# Side-chain swaps in a nanobody against a Parcubacteria GIY-YIG domain protein

Target, a GIY-YIG domain-containing protein from the Parcubacteria group: MIARKTKRYWVYILESLKDHRTYVGYTKDLEVRLTKHNSGQVKSTKHRRPLIILYKEMFQTKGEAKEKELWWKSRGGRQELKKLFY

Starting nanobody (VHH): QVQLQESGGGLVQAGGSLRLSCAASGTIDNVILSGWYRQAPGKQREWVAGILIDGSIFYADFVKGRFTISRDNAKNTVFLQMNSLKPEDTAVYYCNRYSASLLPGEIPWGKGTQVTVSS

Structure prediction before any mutation:
């Protein structure tokens, strides 16, 4: 059995404490990406700071992560987000 | 295990001032944001102010320059100086910490500190 030394792909959902709306993204390094968001280095969230993580999920493959990211951005995903956190 | 303890609340007349403190016991890795929230009776908890690890400071719109957040990293303590208090500021005030390694809710809320502003 090969011990898993896995690639990590994170899907994450942020909440803006300023506007109370969400942001969905994916990344290989969640800590680095969250720091970029809150330091103003991400254009789409620069004016929405500060941001906190509401949700994170790790996937083994890029395809799985991208599929889940698209789902959270969909109507069904937004409805589930409201149910879980709002 | 991390515990948060708020203090400094009390009863003040409108226009008065209070200074809240939030001490954390234990260590929280990778703290990115420390903040203050409040909850009035029958209302949802709402964010008041935050300070990022890099020192950037943010306030909710209703603060309008009346509150100042600050911190003492050596004592793992965050403060909220509240000036020009209004009756609508009456609430229990809570602090929190956010990190990249912990989800919201993994650090329990403290008991809070009551702020009551009489007219």
């Amino acid at each position: 059995m090969i011990a898993r030394k896995t690639k990590r792909y994170w899907v994450y959902i942020l909440e803006s404490l300023k506007d109370h709306r969400t942001y969905v993204g994916y990344t290989k390094d969640l800590e680095v990406r969250l720091t970029k968001h809150n330091s103003g280095q991400v254009k789409s969230t620069k004016h929405r700071r500060p941001l906190i993580i509401l949700y994170k999920e790790m996937f083994q493959t890029k395809g799985e992560a991208k599929e889940k990211e698209l789902w959270w951005k969909s109507r069904g995903g937004r409805q589930e987000l409201k149910k879980l956190f709002y | 295990q991390v515990q948060l303890q708020e203090s400094g609340g009390g009863l003040v007349q409108a226009g008065g001032s209070l200074r809240l403190s939030c001490a954390a016991s234990g260590t929280i890795d990778n703290v990115i944001l420390s903040g203050w929230y409040r909850q009035a009776p029958g209302k949802q908890r709402e964010w008041v102010a935050g300070i990022l690890i890099d020192g950037s400071i943010f306030y909710a719109d209703f603060v309008k320059g009346r509150f100042t957040i600050s911190r003492d990293n050596a004592k793992n303590t965050v403060f909220l100086q509240m000036n020009s208090l209004k009756p609508e500021d009456t609430a229990v005030y809570y602090c929190n910490r956010y990190s990249a390694s912990l989800l919201p809710g993994e650090i329990p809320w403290g008991k809070g500190t009551q702020v009551t502003v009489s007219s």

The site spanned a target helix (L30, E31, L34, T35, N38), a strand (I52 to K56) and loop residues L17, K18, R49 and P50. Both chains are numbered sequentially, without an antibody numbering scheme. All structures and binding outcomes here came from computation, not experiment.

At the start, binder CDR1 residues N30, I32 and L33 lay against target E31, L34 and P50, respectively. In CDR2, L52 met target N38 and F58 met target R49 and P50, while framework W47 covered target L17 and P50. In CDR3, Y98 touched target I52, A100 target E31, L103 target Y55 and K56, and P104 target I53.

## Trial 1: L52Y

With L52Y in CDR2, recognition of the target was predicted to deteriorate sharply. The leucine had rested against target N38, whereas the tyrosine variant could not be placed reliably. The larger ring may have been hard to accommodate.

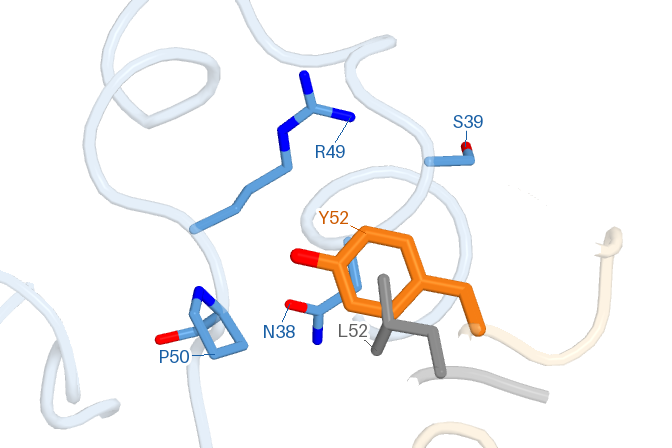
L52Y near target N38, S39, R49 and P50, with the old side chain gray, the new one orange and target residues blue. Each close-up shows one of several predicted models, with close polar atoms joined by dashes; the text follows the consensus of the predictions, so the two can differ.

## Trial 2: L52R/L103M

For predicted binding, L52R/L103M was strongly detrimental. The swaps put a long cation where CDR2 had met target N38 and a flexible methionine where CDR3 had met target Y55 and K56. No dependable pose emerged, and their effects could not be separated.

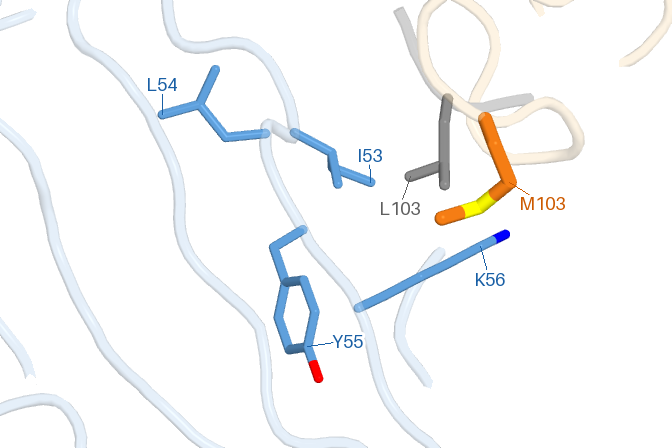
L103M laid onto the earlier design's pose, beside target I53 to K56.

## Trial 3: D54S/F58Q

Predicted affinity for the CDR2 pair D54S/F58Q was compromised. Binder S54 sat closer against target S39 than the aspartate had. Binder Q58 hydrogen-bonded to target K18 but gave up the phenylalanine's contacts with target R49 and P50. Losing a flat ring against these side chains may have outweighed the polar gain.

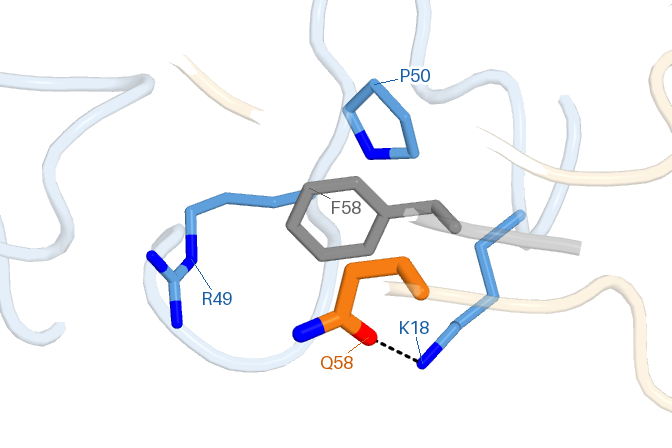
F58Q with target K18, R49 and P50.

## Trial 4: L52D/A100T

The L52D/A100T variant was predicted to bind far less avidly than the starting design, still the best so far. In CDR2, the shorter, charged D52 only grazed target N38. In CDR3, T100 kept alanine's contact with target E31, reached target L30 and I53, and made a backbone hydrogen bond to target K56. The contacts pointed to aspartate as the liability, although it was not tested alone.

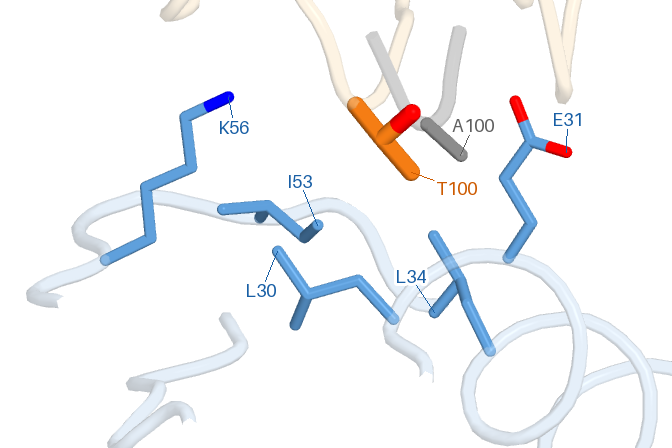
A100T among target L30, E31, L34, I53 and K56.

## Trial 5: S99G/A100T

With S99G/A100T in CDR3, recognition was predicted to improve. Binder T100 again added target L30, I53 and the backbone bond to K56, while G99, like the serine, only brushed target I53. Binder L33 gained target L17 and I52, although L103 lost target Y55 and P104 lost target I53.

Threonine may have filled space that alanine left empty, and glycine may have relaxed the loop, but neither was isolated. Both swaps were carried forward in the new best design so far.

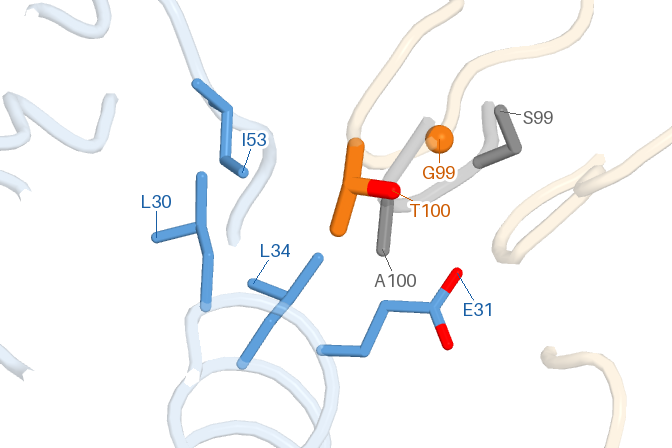
S99G/A100T with target L30, E31, L34 and I53.

## Trial 6: T100S

For modelled binding, T100S was detrimental. Serine kept target L30, E31 and the backbone bond to K56 but lost target I53, and binder L33 lost target L17 and I52. Threonine's extra methyl group probably supplied useful nonpolar contact with the strand.

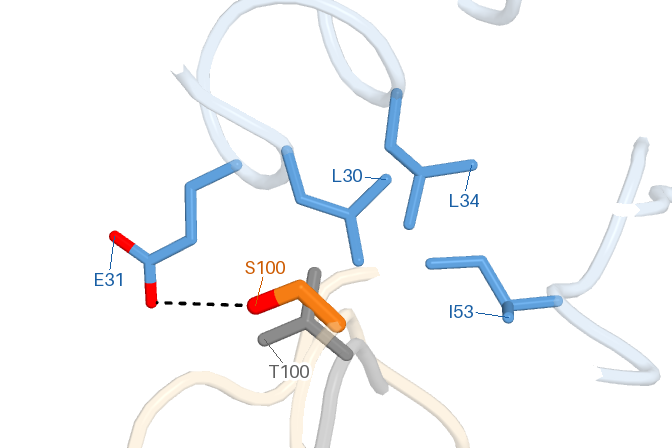
T100S with target L30, E31, L34 and I53.

## Trial 7: L103F/P104I

Computed affinity for L103F/P104I was severely compromised. In the best design so far, these CDR3 residues lay on target I53 and L54, respectively; the variant had no trustworthy pose. Added bulk or loss of proline's backbone constraint could have unsettled the loop.

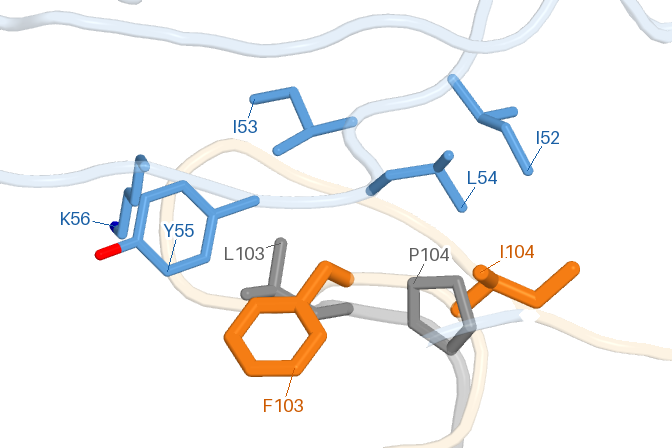
L103F/P104I beside target I52 to K56.

## Trial 8: I28L/L52N

The I28L/L52N variant was expected to bind much less avidly than the best design so far. CDR1 position 28 had no persistent target contact with either residue. The polar N52 largely lost leucine's contact with target N38, the pose moved, and binder L33 left target L17 and I52. Position 52 was the likelier cause, though an indirect effect of I28L remained possible.

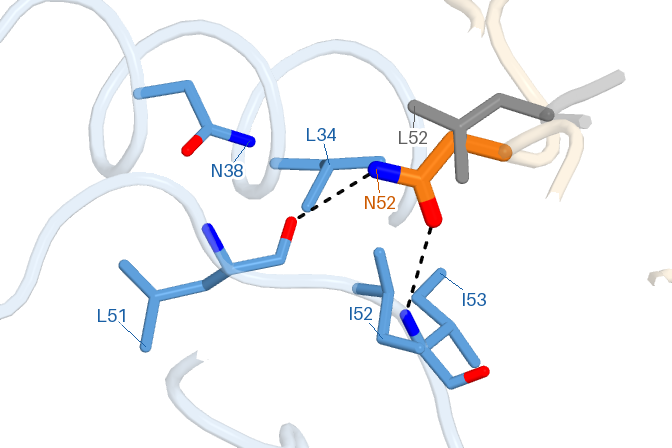
L52N, with the old binder laid onto the new pose, near target L34, N38 and L51 to I53.

## Trial 9: I32Y

With I32Y in CDR1, recognition was predicted to improve. Isoleucine had touched only target L34. Tyrosine kept that contact, extended to target I52 and I53, and hydrogen-bonded to the backbone of the latter. A ring with a polar tip appeared to suit this nonpolar patch between helix and strand.

Binder P104 regained target I53, while L33 lost target L17 and I52 and T100 lost target L30. I32Y joined S99G/A100T in the best design so far.

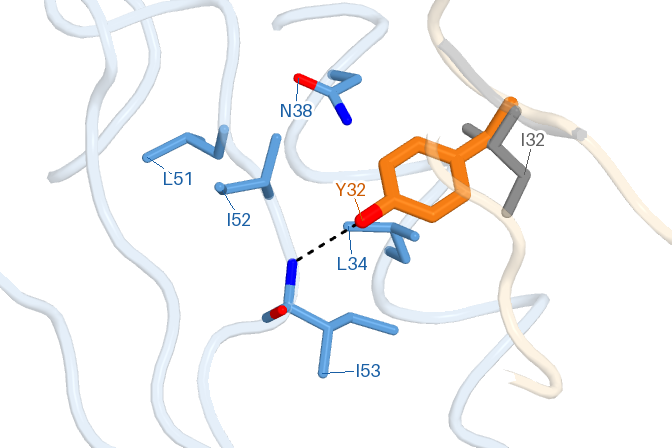
I32Y among target L34, N38, L51, I52 and I53.

## Trial 10: Y32R

For predicted binding, Y32R was highly detrimental. Tyrosine had covered target L34, I52 and I53, whereas arginine yielded no reliable pose. Although it too can donate hydrogen bonds, its charge was probably a poor match for these aliphatic side chains.

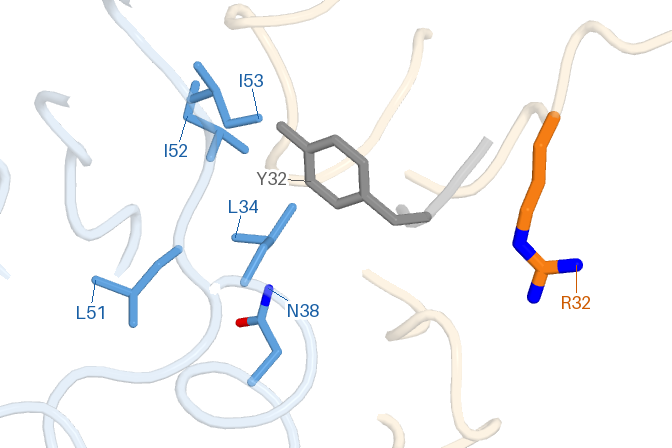
Y32R laid onto the earlier design's pose, near target L34, N38 and L51 to I53.

## Trial 11: N30T/F58Y

Modelled affinity for N30T/F58Y was severely compromised. CDR1 position 30 went from a marginal contact with target E31 to none that persisted. In CDR2, Y58 kept phenylalanine's contacts with target R49 and P50 and added a hydrogen bond to R49. These small changes did not explain so large a decline.

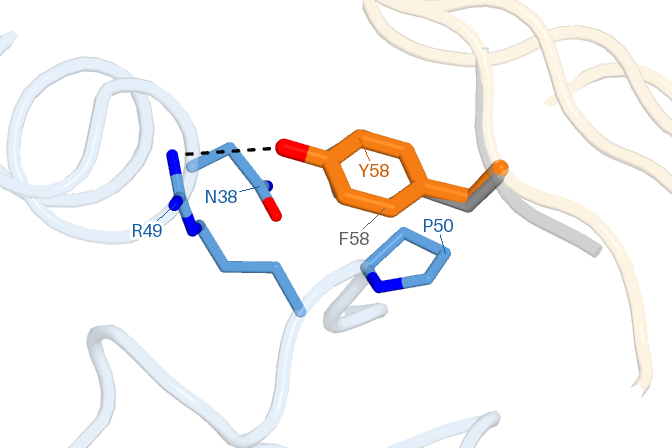
F58Y with target N38, R49 and P50.

## Trial 12: Y98E

The Y98E variant was predicted to bind less avidly than the best design so far. Both residues at this CDR3 position touched target I52, so lost contact was not the explanation. A carboxylate was presumably a poorer partner for isoleucine than an aromatic ring.

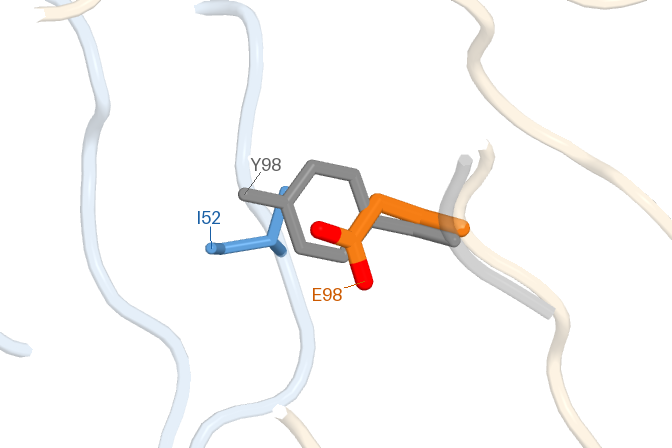
Y98E beside target I52.

## Trial 13: L33F

With L33F in CDR1, recognition was predicted to improve. Leucine had rested on target P50, whereas phenylalanine lay against target L17 and I52, plausibly bridging these hydrophobic residues better.

Binder Y32 gave up target I52 and I53, including the backbone bond, and hydrogen-bonded to target N38 instead. Binder T100 regained target L30, and S101 formed a hydrogen bond to target K56. L33F was added to the best design so far.

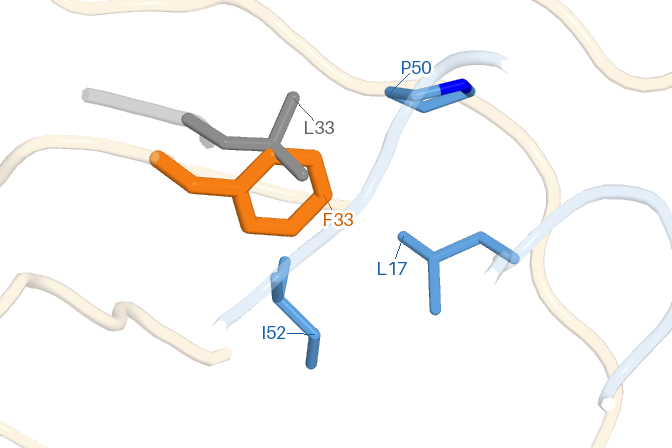
L33F with target L17, P50 and I52.

## Trial 14: F33N/I53V

For computed binding, F33N/I53V was strongly detrimental, and the complex could not be modelled with confidence. Binder F33 had covered target L17 and I52, whereas binder I53, in CDR2, had only grazed target E31. Replacing the ring with a small amide was therefore the more plausible cause.

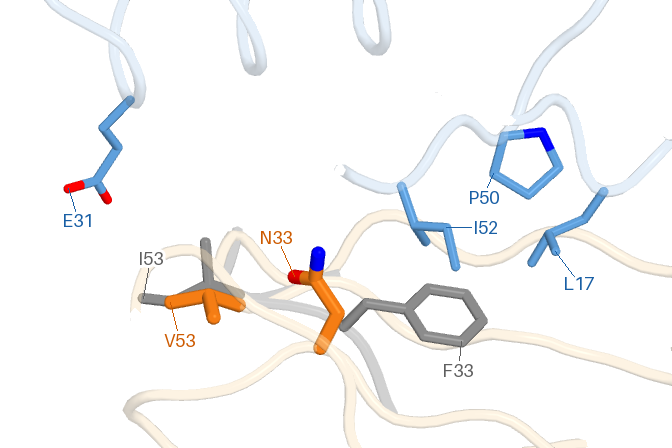
F33N/I53V laid onto the earlier design's pose, near target L17, E31, P50 and I52.

## Trial 15: L52F/T100S

Predicted affinity for L52F/T100S was greatly compromised. Binder F52 kept target N38 and added P50, but S100 lost target L30, E31 and I53, retaining only the backbone bond to K56. The hydrogen bonds from binder Y32 and S101 to target N38 and K56 disappeared, although Y98 gained one to the target I53 backbone. T100S had already been unfavorable alone, and the bulkier ring may have added to the cost.

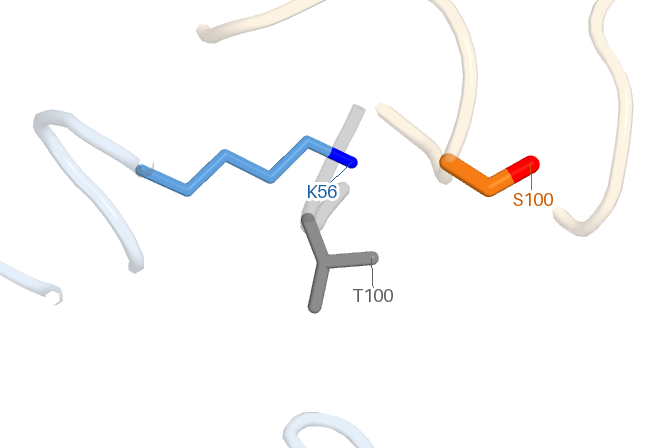
T100S beside target K56, with the old binder laid onto the new pose.

## Trial 16: L103V

The L103V variant was expected to bind less avidly than the best design so far. This CDR3 leucine had lain on target I53, whereas valine only skimmed target K56. Binder T100 lost target L30 and I53, and Y32 shifted its hydrogen bond from target N38 to T35. Valine seemed too short to hold the loop against the strand.

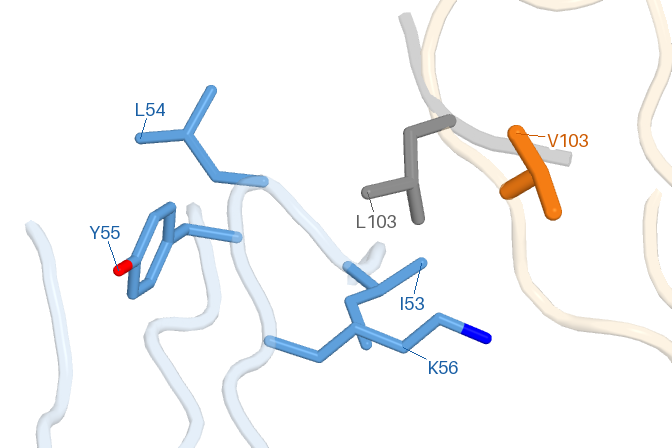
L103V beside target I53 to K56.

## Trial 17: L52Q

With L52Q, recognition was predicted to deteriorate markedly. Glutamine still touched target N38, but binder Y32 moved its hydrogen bond from that residue back to the target I53 backbone, and T100 lost target L30 and I53. A new hydrogen bond between binder N30 and target E31 did not compensate. Together with the earlier variants, this suggested that position 52 needed leucine's compact, nonpolar shape.

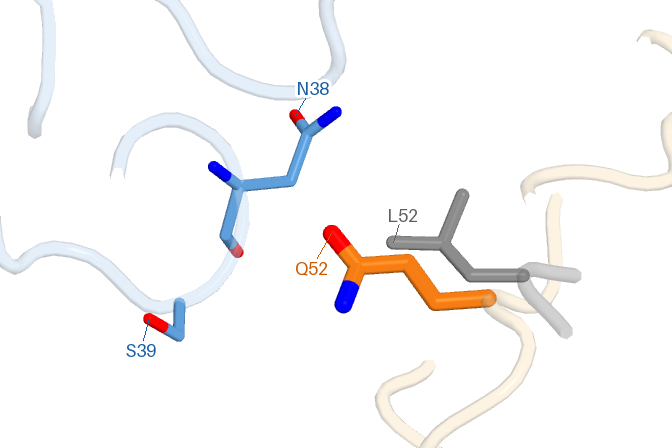
L52Q with target N38 and S39.

## Trial 18: L103F

For modelled binding, L103F alone was strongly detrimental. The ring lay against target K56 rather than I53. Binder T100 lost target L30 and I53, and S101 lost its hydrogen bond to target K56. Since valine had also fared poorly, fit probably mattered here more than hydrophobicity alone.

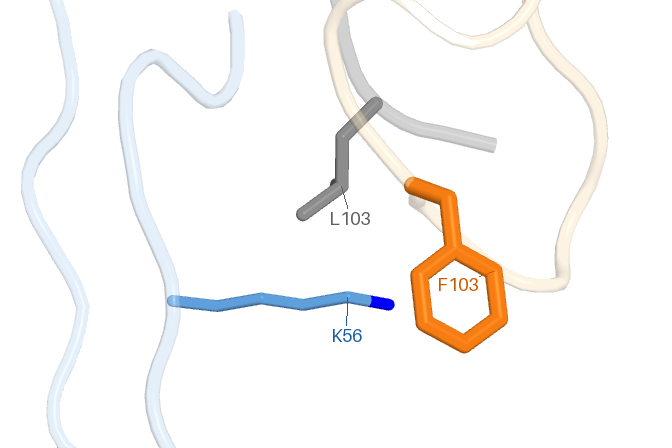
L103F beside target K56, with the old binder laid onto the new pose.

## Trial 19: I53R/T100Q

Computed affinity for I53R/T100Q was compromised. In CDR2, R53 turned a marginal contact with target E31 into a salt bridge. In CDR3, however, Q100 lost threonine's contacts with target L30, E31 and I53, keeping only the backbone bond to K56. The hydrogen bonds from binder Y32 and S101 to target N38 and K56 were also lost. These losses may have outweighed the salt bridge, but neither swap was tested alone.

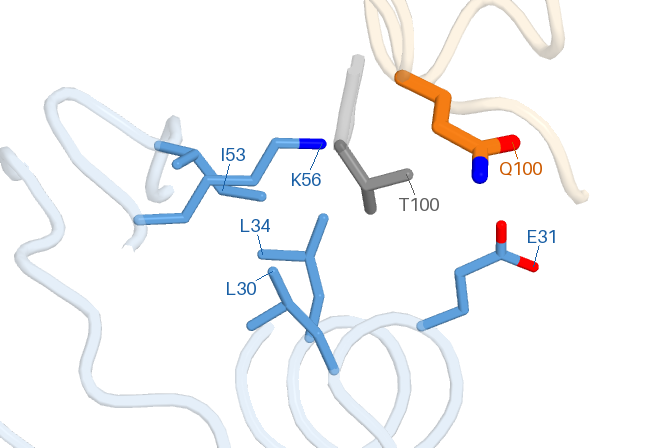
T100Q among target L30, E31, L34, I53 and K56.

## The resulting design

The overall best design came from trial 13 and carried I32Y/L33F/S99G/A100T. Its predicted binding was far better than that of the start, and its interface was modelled with confidence.

Final sequence: QVQLQESGGGLVQAGGSLRLSCAASGTIDNVYFSGWYRQAPGKQREWVAGILIDGSIFYADFVKGRFTISRDNAKNTVFLQMNSLKPEDTAVYYCNRYGTSLLPGEIPWGKGTQVTVSS

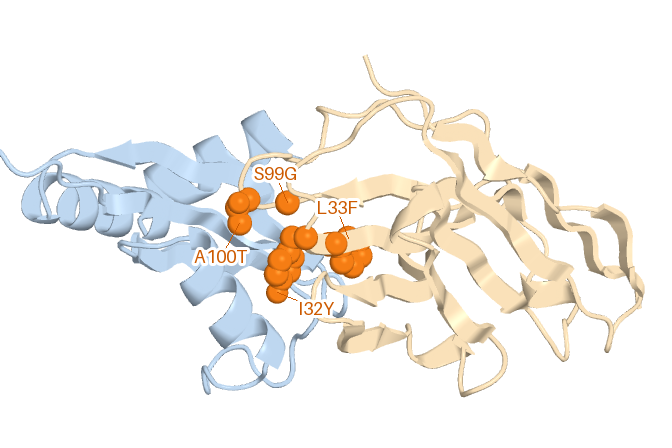
The whole final complex, with the target pale blue, the binder pale orange and side chains that differ from the start as orange spheres.

## What the predictions favored for this target

The predictions favored aromatic side chains in CDR1: tyrosine at 32, against target L34 and hydrogen-bonded to N38, and phenylalanine at 33, across target L17 and I52. Binder W47, never varied, and F58 covered the target loops around P50, and Y98 lay on target I52.

Elsewhere they favored closely fitting, smaller residues: leucine at 52 against target N38, leucine at 103 against target I53, and threonine at 100, introduced with G99, against target L30, E31 and I53. Binder P104 rested on target L54, while S101 and a backbone bond at T100 engaged target K56.

They disfavored arginine at 32, glutamate at 98, serine at 100, and valine or phenylalanine at 103. Every variant that replaced binder L52 or F58 fared worse, though most carried a second swap. New hydrogen bonds or a salt bridge were not enough to improve predicted binding in variants that replaced F58 or thinned the contacts of position 100.